The target is a DUF995 domain-containing protein from Paracoccaceae. Its binding site spans several strands and their neighbouring loops, where aromatic side chains lie beside acidic ones.

Target sequence: MTMRKALLAALLALPLPALAEGGKPLTAEEFDTLTRGKVMDTWSFGSIYGVEKFLPGGRSIWEDERGCMYGTWEQVGEMICFTYEDDPSTPDCWTYFDTGDGGLSAQFNGDPSVEPIYLKPSNHAMTCNEYLGA

The starting design was a helical minibinder of 86 residues: SEDIEELKKIREPIEKIKRKLIRLMFKVYREYEKHEKKADDDDDDGNAKIVKNLAKIIKIIEKILIFLTFMLDIIDFLIEILEEEE

The predicted pose of the binder on its target:
């Protein structure tokens, strides 16, 4: 048995009402304060599937195995919606929550039946150039 | 060791497939939401049927993702055992 699996099992055994998604969705100001200037790994189903860097002015850069995608975000109702250069007509909207550990959780389109994603501070620098973009 | 390297070679394509399926899942969720919004129209033959089919596809993708996660966990466990032997 590995210490990593024992640690993960211990985390899942914590009192879930304190760890459940819910509570108050973040406003744009709160989201910006928590994310601006950071590079964050994006987790789904226990795997990092992309990395996002948040820049001033609601700008963001997404990197995965396809390369770099430059975008912006804005608040729409209770959600934070991202629009990227490769599909500027189709925003991706999320309800974000502060997990209290330097990270965030998010529900796609505010839908709690969808497996949540998690944003966690990254230890890696992006390869993408911050100056490039629309 | 050779066994560790072989496990890593098996692991890599599984993880790549998993990431692609995560992206596909969110693409299908976007289509689901688009058709759900349209379903308030008169649509016994239209949007309501599409929404049900997209929900089924989402559930299938989720089950595949759970299975791939389990496979990766097994591979990682085996790598850790072999690293401890060395």
């Amino acid at each position: 048995m590995t210490m990593r699996k024992a640690l993960l099992a211990a985390l899942l055994a914590l009192p879930l009402p304190a760890l459940a998604e819910g509570g108050k969705p973040l406003t744009a100001e709160e989201f910006d304060t928590l994310t601006r200037g950071k590079v964050m790994d994006t987790w789904s189903f226990g795997s990092i599937y992309g990395v996002e860097k948040f820049l001033p002015g609601g700008r963001s850069i997404w990197e995965d195995e396809r390369g770099c995608m430059y975008g912006t975000w804005e608040q729409v109702g209770e959600m934070i919606c991202f629009t990227y250069e490769d599909d500027p007509s189709t925003p991706d909207c999320w309800t974000y929550f502060d997990t209290g550990d330097g990270g965030l959780s998010a529900q796609f389109n505010g839908d709690p039946s969808v497996e949540p994603i998690y944003l966690k501070p990254s230890n890696h620098a992006m390869t993408c150039n911050e100056y490039l973009g629309a | 060791s050779e066994d560790i390297e072989e496990l890593k070679k098996i692991r890599e394509p599984i993880e790549k497939i998993k990431r692609k399926l995560i992206r596909l899942m969110f693409k299908v969720y976007r289509e689901y939401e688009k058709h759900e919004k349209k379903a308030d129209d008169d649509d016994d033959d239209g949007n309501a049927k599409i929404v049900k089919n997209l929900a089924k596809i989402i559930k299938i993708i989720e089950k595949i993702l759970i299975f791939l996660t389990f496979m990766l966990d097994i591979i990682d466990f085996l790598i850790e055992i072999l690293e401890e032997e060395e």

All structures and outcomes described here were computed, and none was measured in an experiment.

The binder's first helix made most of the starting interface, with I22 against target Y49 and F26 against target W94, F108 and I117. Its second helix reached target F45. Each mutant was built on the best design so far, the baseline, and its edits were kept only if predicted binding strengthened.

The first mutant, F26I, had weaker predicted binding. The phenylalanine had rested against target W94, F108 and I117, whereas isoleucine met Y49 in a shifted pose. A shorter, branched side chain probably could not cover this hydrophobic patch as a ring did.

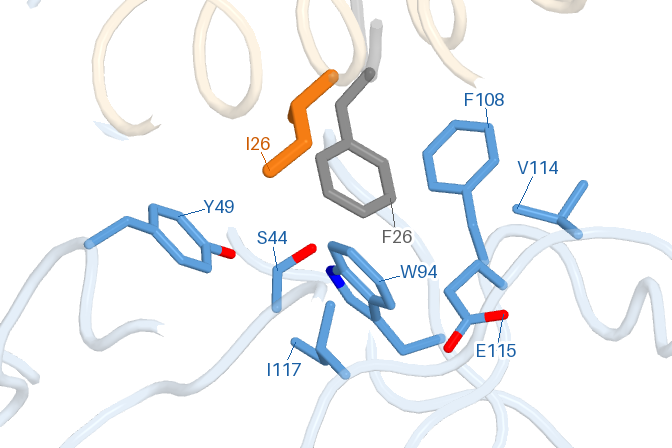
F26I, with the old side chain in gray, the new one in orange and target residues, including Y49, W94, F108 and I117, in blue. Here and below, any dashes link polar atoms that lie close in one sampled model; the text follows the consensus of the predictions, so the two can differ.

E33V, farther along the first helix, strengthened predicted binding and became the baseline. Glutamate had hydrogen-bonded to target N109 but sat near the negative charge of D111. Valine lay against target F108 and N109 as the binder shifted, suggesting that the hydrogen bond was not worth placing an acid there.

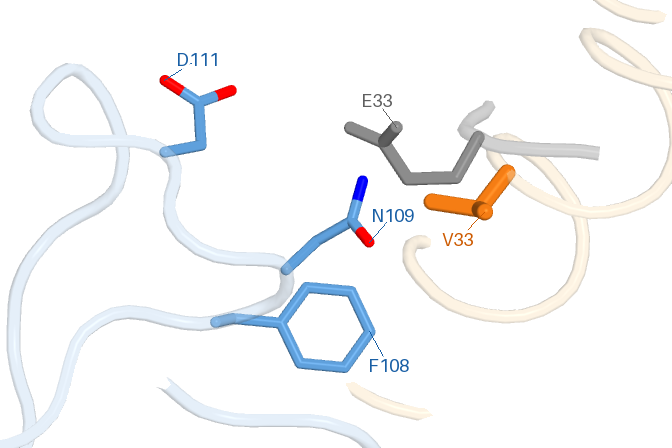
E33V beside target F108, N109 and D111.

With V33A, predicted binding was stronger again, and alanine was carried forward. It gave up valine's contacts and only grazed target T90 and P91, but the binder moved, bringing its Y29 onto target W94 and its Y32 onto target F108. A small residue may have let its neighbours settle more favorably.

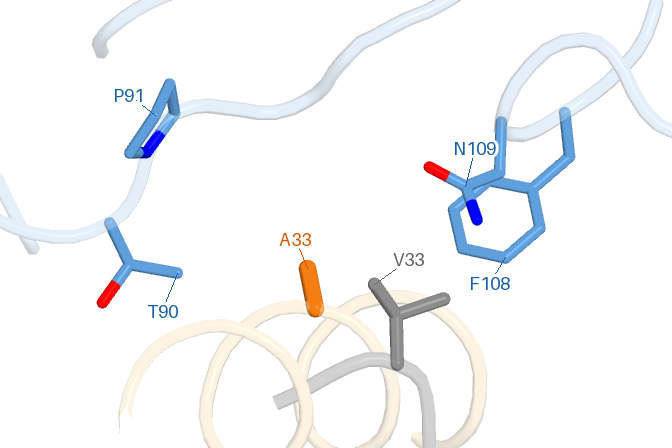
V33A with target T90, P91, F108 and N109.

F77V, in the second helix, left predicted binding about the same. Neither side chain kept a steady hold on the target.

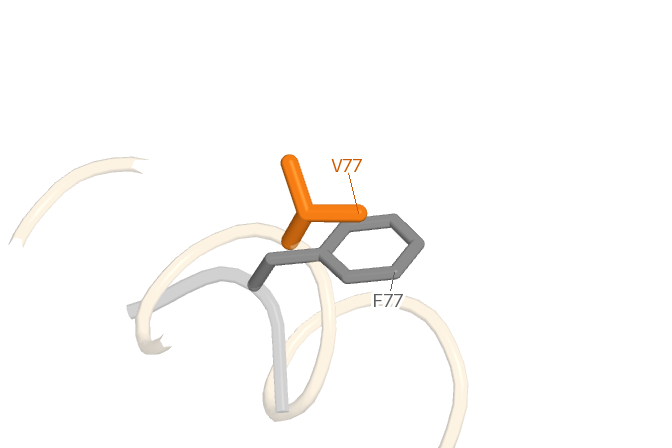
F77V, with no target residue near enough to draw.

Predicted binding was far weaker after I22S. Isoleucine had fitted against target S44 and Y49, and with serine the binder could not be placed reliably. Losing nonpolar bulk in the middle of the interface is a likely cause.

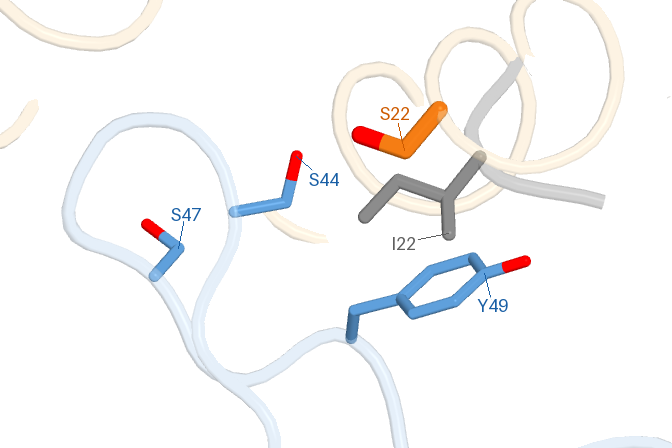
I22S with target S44, S47 and Y49.

The mutant combining Y32R, E36P and E62D showed weaker predicted binding. Arginine lost the tyrosine's contact with target F108, and proline, which also tends to disrupt helices, lost a hydrogen bond to target N109. On the second helix, glutamate had reached target F45, V114 and E115, while the shorter aspartate only brushed F45. Any of these losses could have contributed.

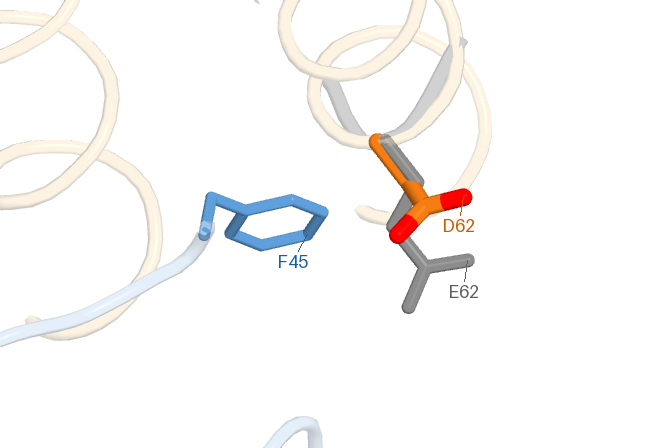
E62D near target F45, with the old binder laid onto the new pose.

Together, M25Y, Y29Q and R30K made predicted binding stronger, and all three entered the baseline. Tyrosine kept methionine's contact with target F45, extended to V114 and hydrogen-bonded to the backbone of E115. Glutamine stayed against target F108 and V114 but gave up W94.

At binder position 30, arginine had formed salt bridges with target D86 and D87. In the shifted pose, lysine paired with target D87 and D92, hydrogen-bonded to the T90 backbone and leaned on F108. Both tyrosine and lysine offer a nonpolar body with a polar tip, which plausibly suits this mixed surface, though no single edit can take the credit.

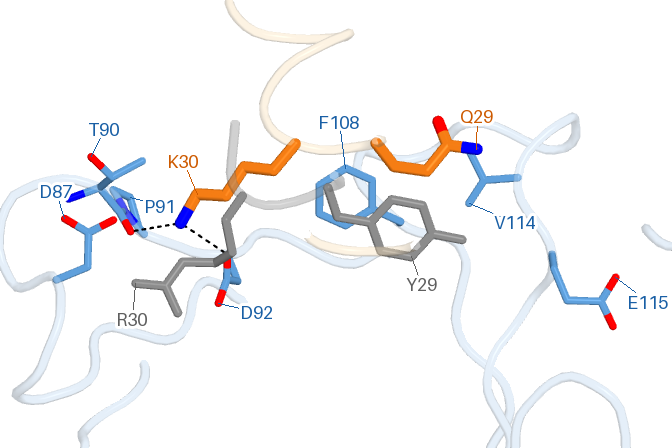
R30K and Y29Q among target residues including D87, T90, D92, F108 and V114.

I22R weakened predicted binding. Arginine retained isoleucine's contacts with target S44, F45 and Y49 and added hydrogen bonds to S44, S47 and I48. However, binder K18 no longer packed against target S47, and binder R19 and R23 came off target Y49. The new bonds apparently did not repay the disturbance around them.

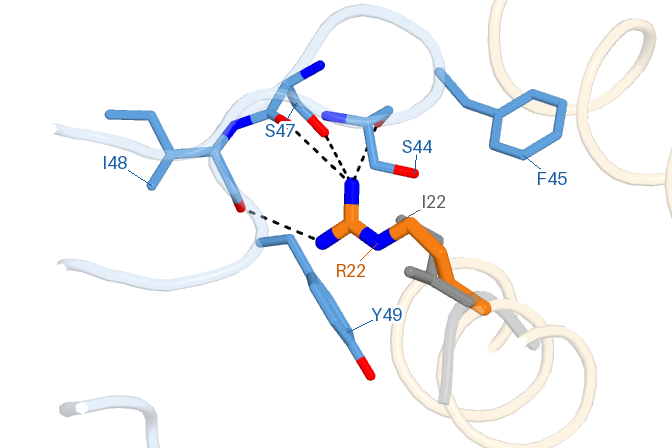
I22R with target S44, F45, S47, I48 and Y49, the old binder superimposed on the new pose.

For K18L, Y25R and F26T combined, predicted binding was much weaker. No trustworthy pose emerged, so the new contacts are unknown. The edits removed a lysine that hydrogen-bonded to target F45 and S47, along with the rings covering F45 and W94, and their effects cannot be separated.

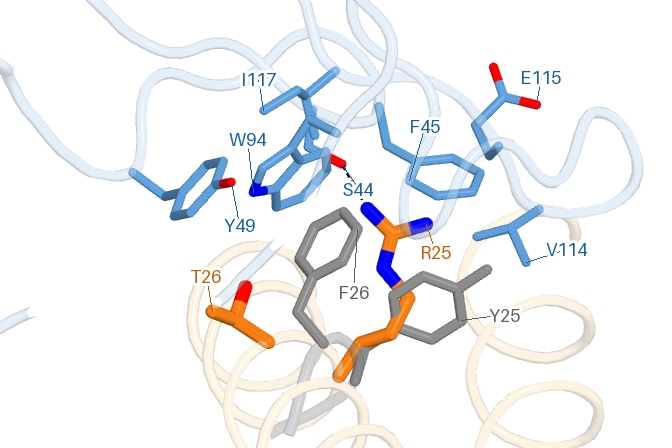
Y25R and F26T with target residues including F45, Y49, W94 and V114.

R19A made little difference to predicted binding. Alanine still touched target Y49 from the first helix, so arginine's length and charge seemed dispensable. The baseline kept R19.

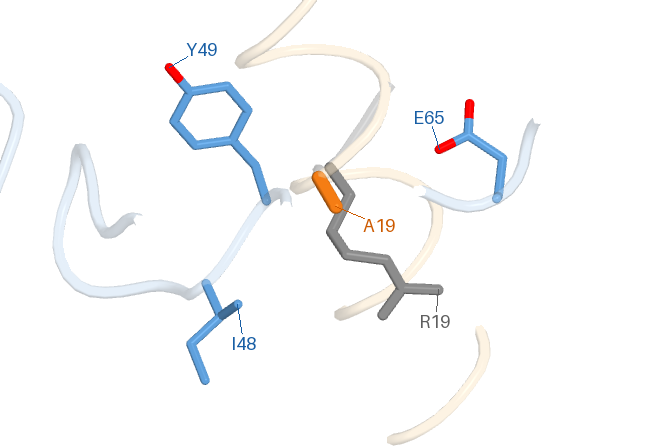
R19A beside target I48, Y49 and E65.

Predicted binding also held level with F26Y. Tyrosine preserved the ring's contacts, reached target F108 and added hydrogen bonds to S44 and the E115 backbone. A hydroxyl must shed water to make such bonds, which may have cancelled their benefit.

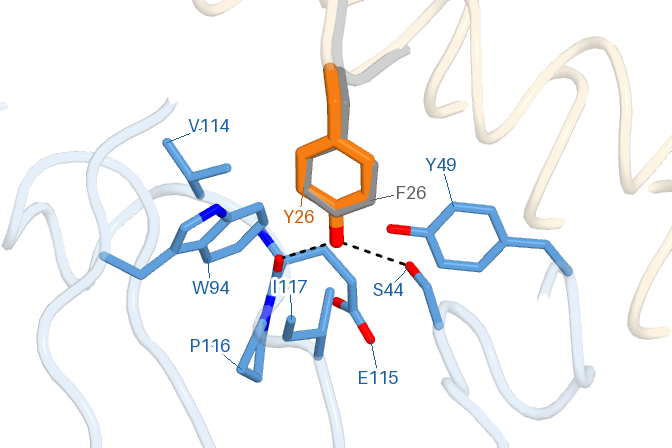
F26Y among target residues including S44, Y49, W94, E115 and I117.

The D73Q mutant matched the baseline closely in predicted binding. It removed a charge from the second helix at a position with no lasting target contact before or after.

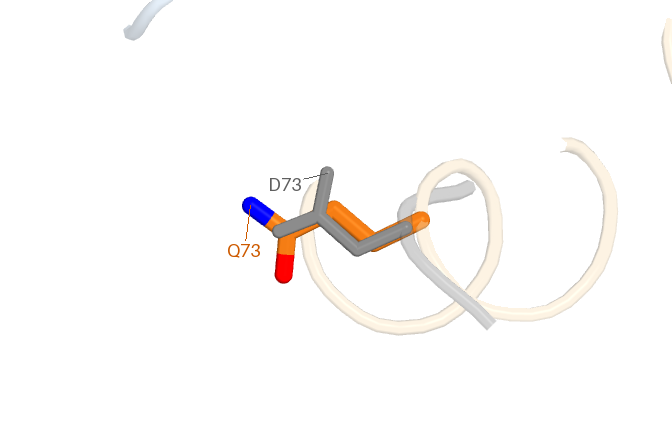
D73Q, with no target residue close enough to show.

F77V, tried again on the newer baseline, left predicted binding essentially unchanged. As before, neither the ring nor the smaller valine engaged the target consistently.

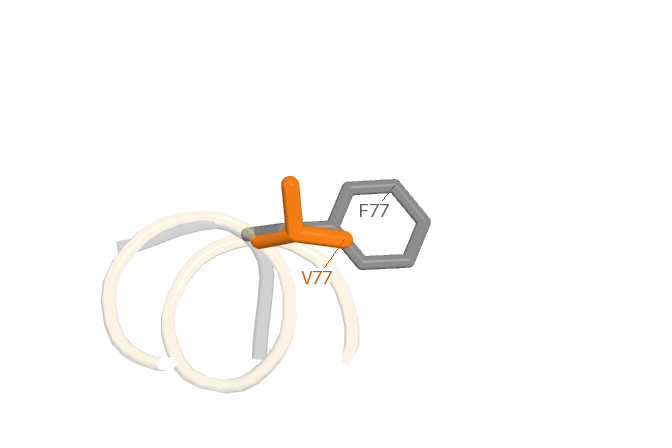
F77V, without any target residue in drawing range.

Combining R19L, I22M and R23K made predicted binding far weaker. Leucine still met target Y49, methionine exchanged target F45 for S47, and lysine kept the salt bridges to target D64 and E65 while losing arginine's packing against R66. These modest contact changes do not explain so large a drop.

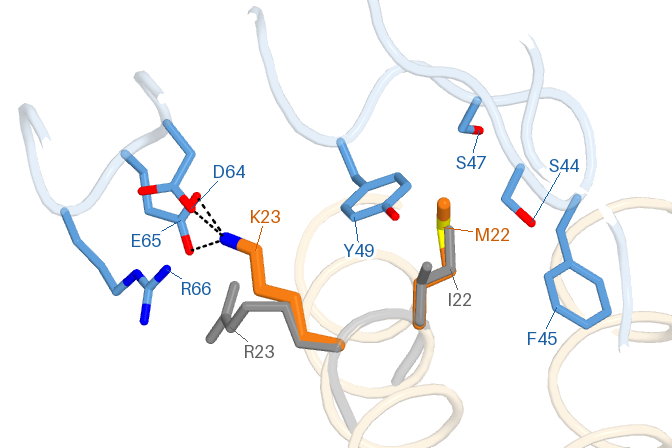
R23K and I22M with target residues including S44, Y49, D64 and E65, the old binder overlaid on the new pose.

K20R, E62Q and L65I together produced no appreciable change in predicted binding. Binder position 20 only skimmed target E65 with either side chain. On the second helix, glutamine made fuller contact with target F45, and isoleucine took over leucine's place against that ring, preserving a nonpolar contact.

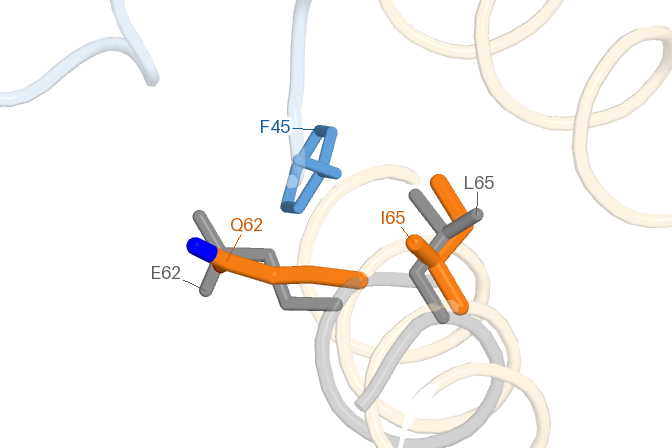
L65I and E62Q around target F45.

After I60T, predicted binding stayed about where it was. This second-helix position became more polar, but neither residue had a stable partner on the target.

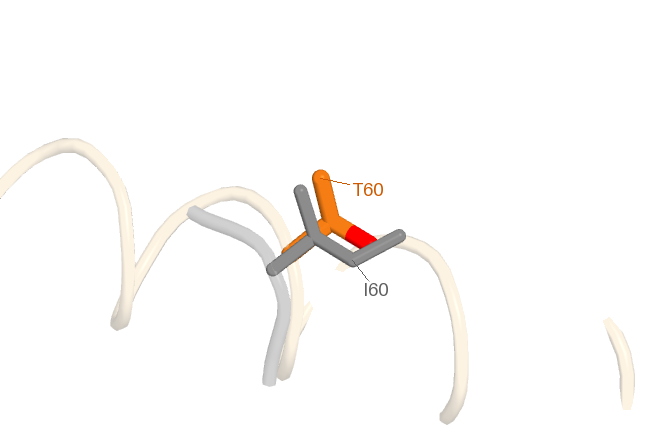
I60T, with no target residue near enough to appear.

Much weaker predicted binding followed R19I, Y25L and T69L. Isoleucine lost arginine's contact with target Y49. Leucine at position 25 scarcely reached target F45 and lacked tyrosine's contacts with V114 and E115. Although binder L69 now lay against target F45, the pose shifted and binder K18 and I22 stopped packing on that ring. The missing tyrosine is a plausible contributor, but its effect was not isolated.

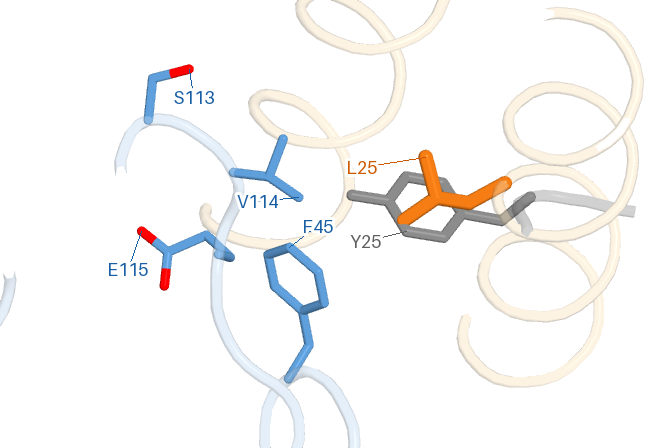
Y25L with target F45, S113, V114 and E115.

K20V was roughly neutral for predicted binding. Valine, like lysine, only brushed target E65, suggesting that the positive charge contributed little there.

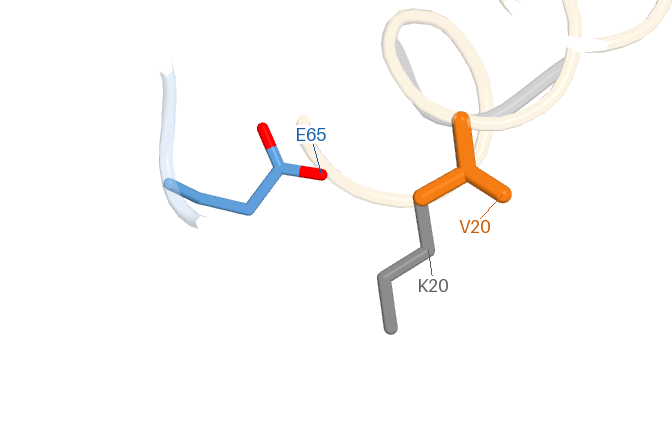
K20V near target E65.

With R19E, Y25H and L65D, predicted binding became far weaker, and the binder had no dependable pose. The replaced residues had covered target Y49 and F45. Acids are probably poor partners for those rings, and histidine lacks tyrosine's reach, but the share of each edit is unknown.

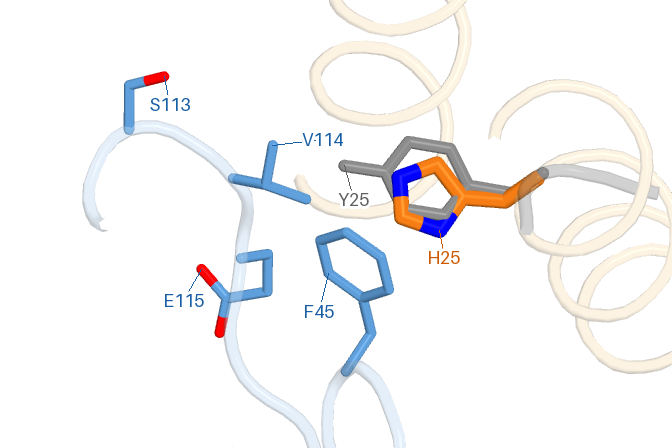
Y25H with target F45, S113, V114 and E115.

The best design overall carried M25Y, Y29Q, R30K and E33A, and its predicted binding was far stronger than that of the start, with a confidently modelled interface.

Its sequence was: SEDIEELKKIREPIEKIKRKLIRLYFKVQKEYAKHEKKADDDDDDGNAKIVKNLAKIIKIIEKILIFLTFMLDIIDFLIEILEEEE

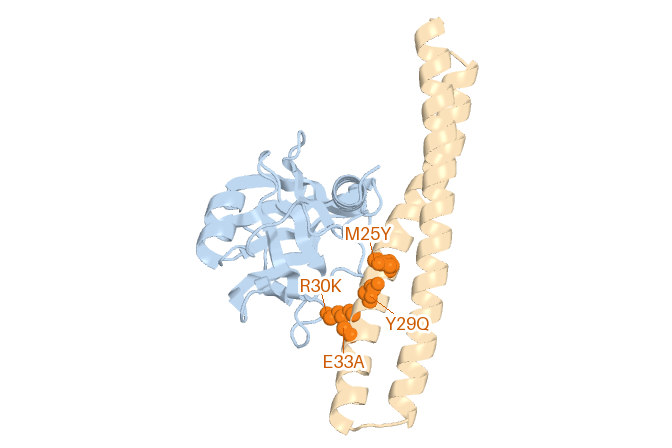
The whole final complex, with the target in pale blue, the binder in pale orange and the side chains that differ from the start as orange spheres.

Against this target, the predictions favor a helix with a hydrophobic centre: isoleucine at binder position 22 against target S44, F45 and Y49, and phenylalanine or tyrosine at 26 against target W94 and I117. As a group, they also favor binder Y25 reaching target F45 and the E115 backbone, binder Q29 against target F108 and V114, and binder K30 paired with target D87 and D92.

Around that centre, the best model kept binder K18 hydrogen-bonded to target F45 and S47, binder R23 paired with target D64 and E65, and a nonpolar residue at binder position 65 against target F45, although none of these was edited alone. Position 33 did best small and uncharged, while the single edits at 19, 20, 60, 73 and 77 mattered little.

The predictions argue against serine or arginine at 22, losing the ring at 26 and glutamate at 33. They also suggest caution in replacing Y25, though that evidence came only from combined edits. Above all, they favor preserving the close fit against the target's aromatic residues over adding hydrogen bonds at its expense.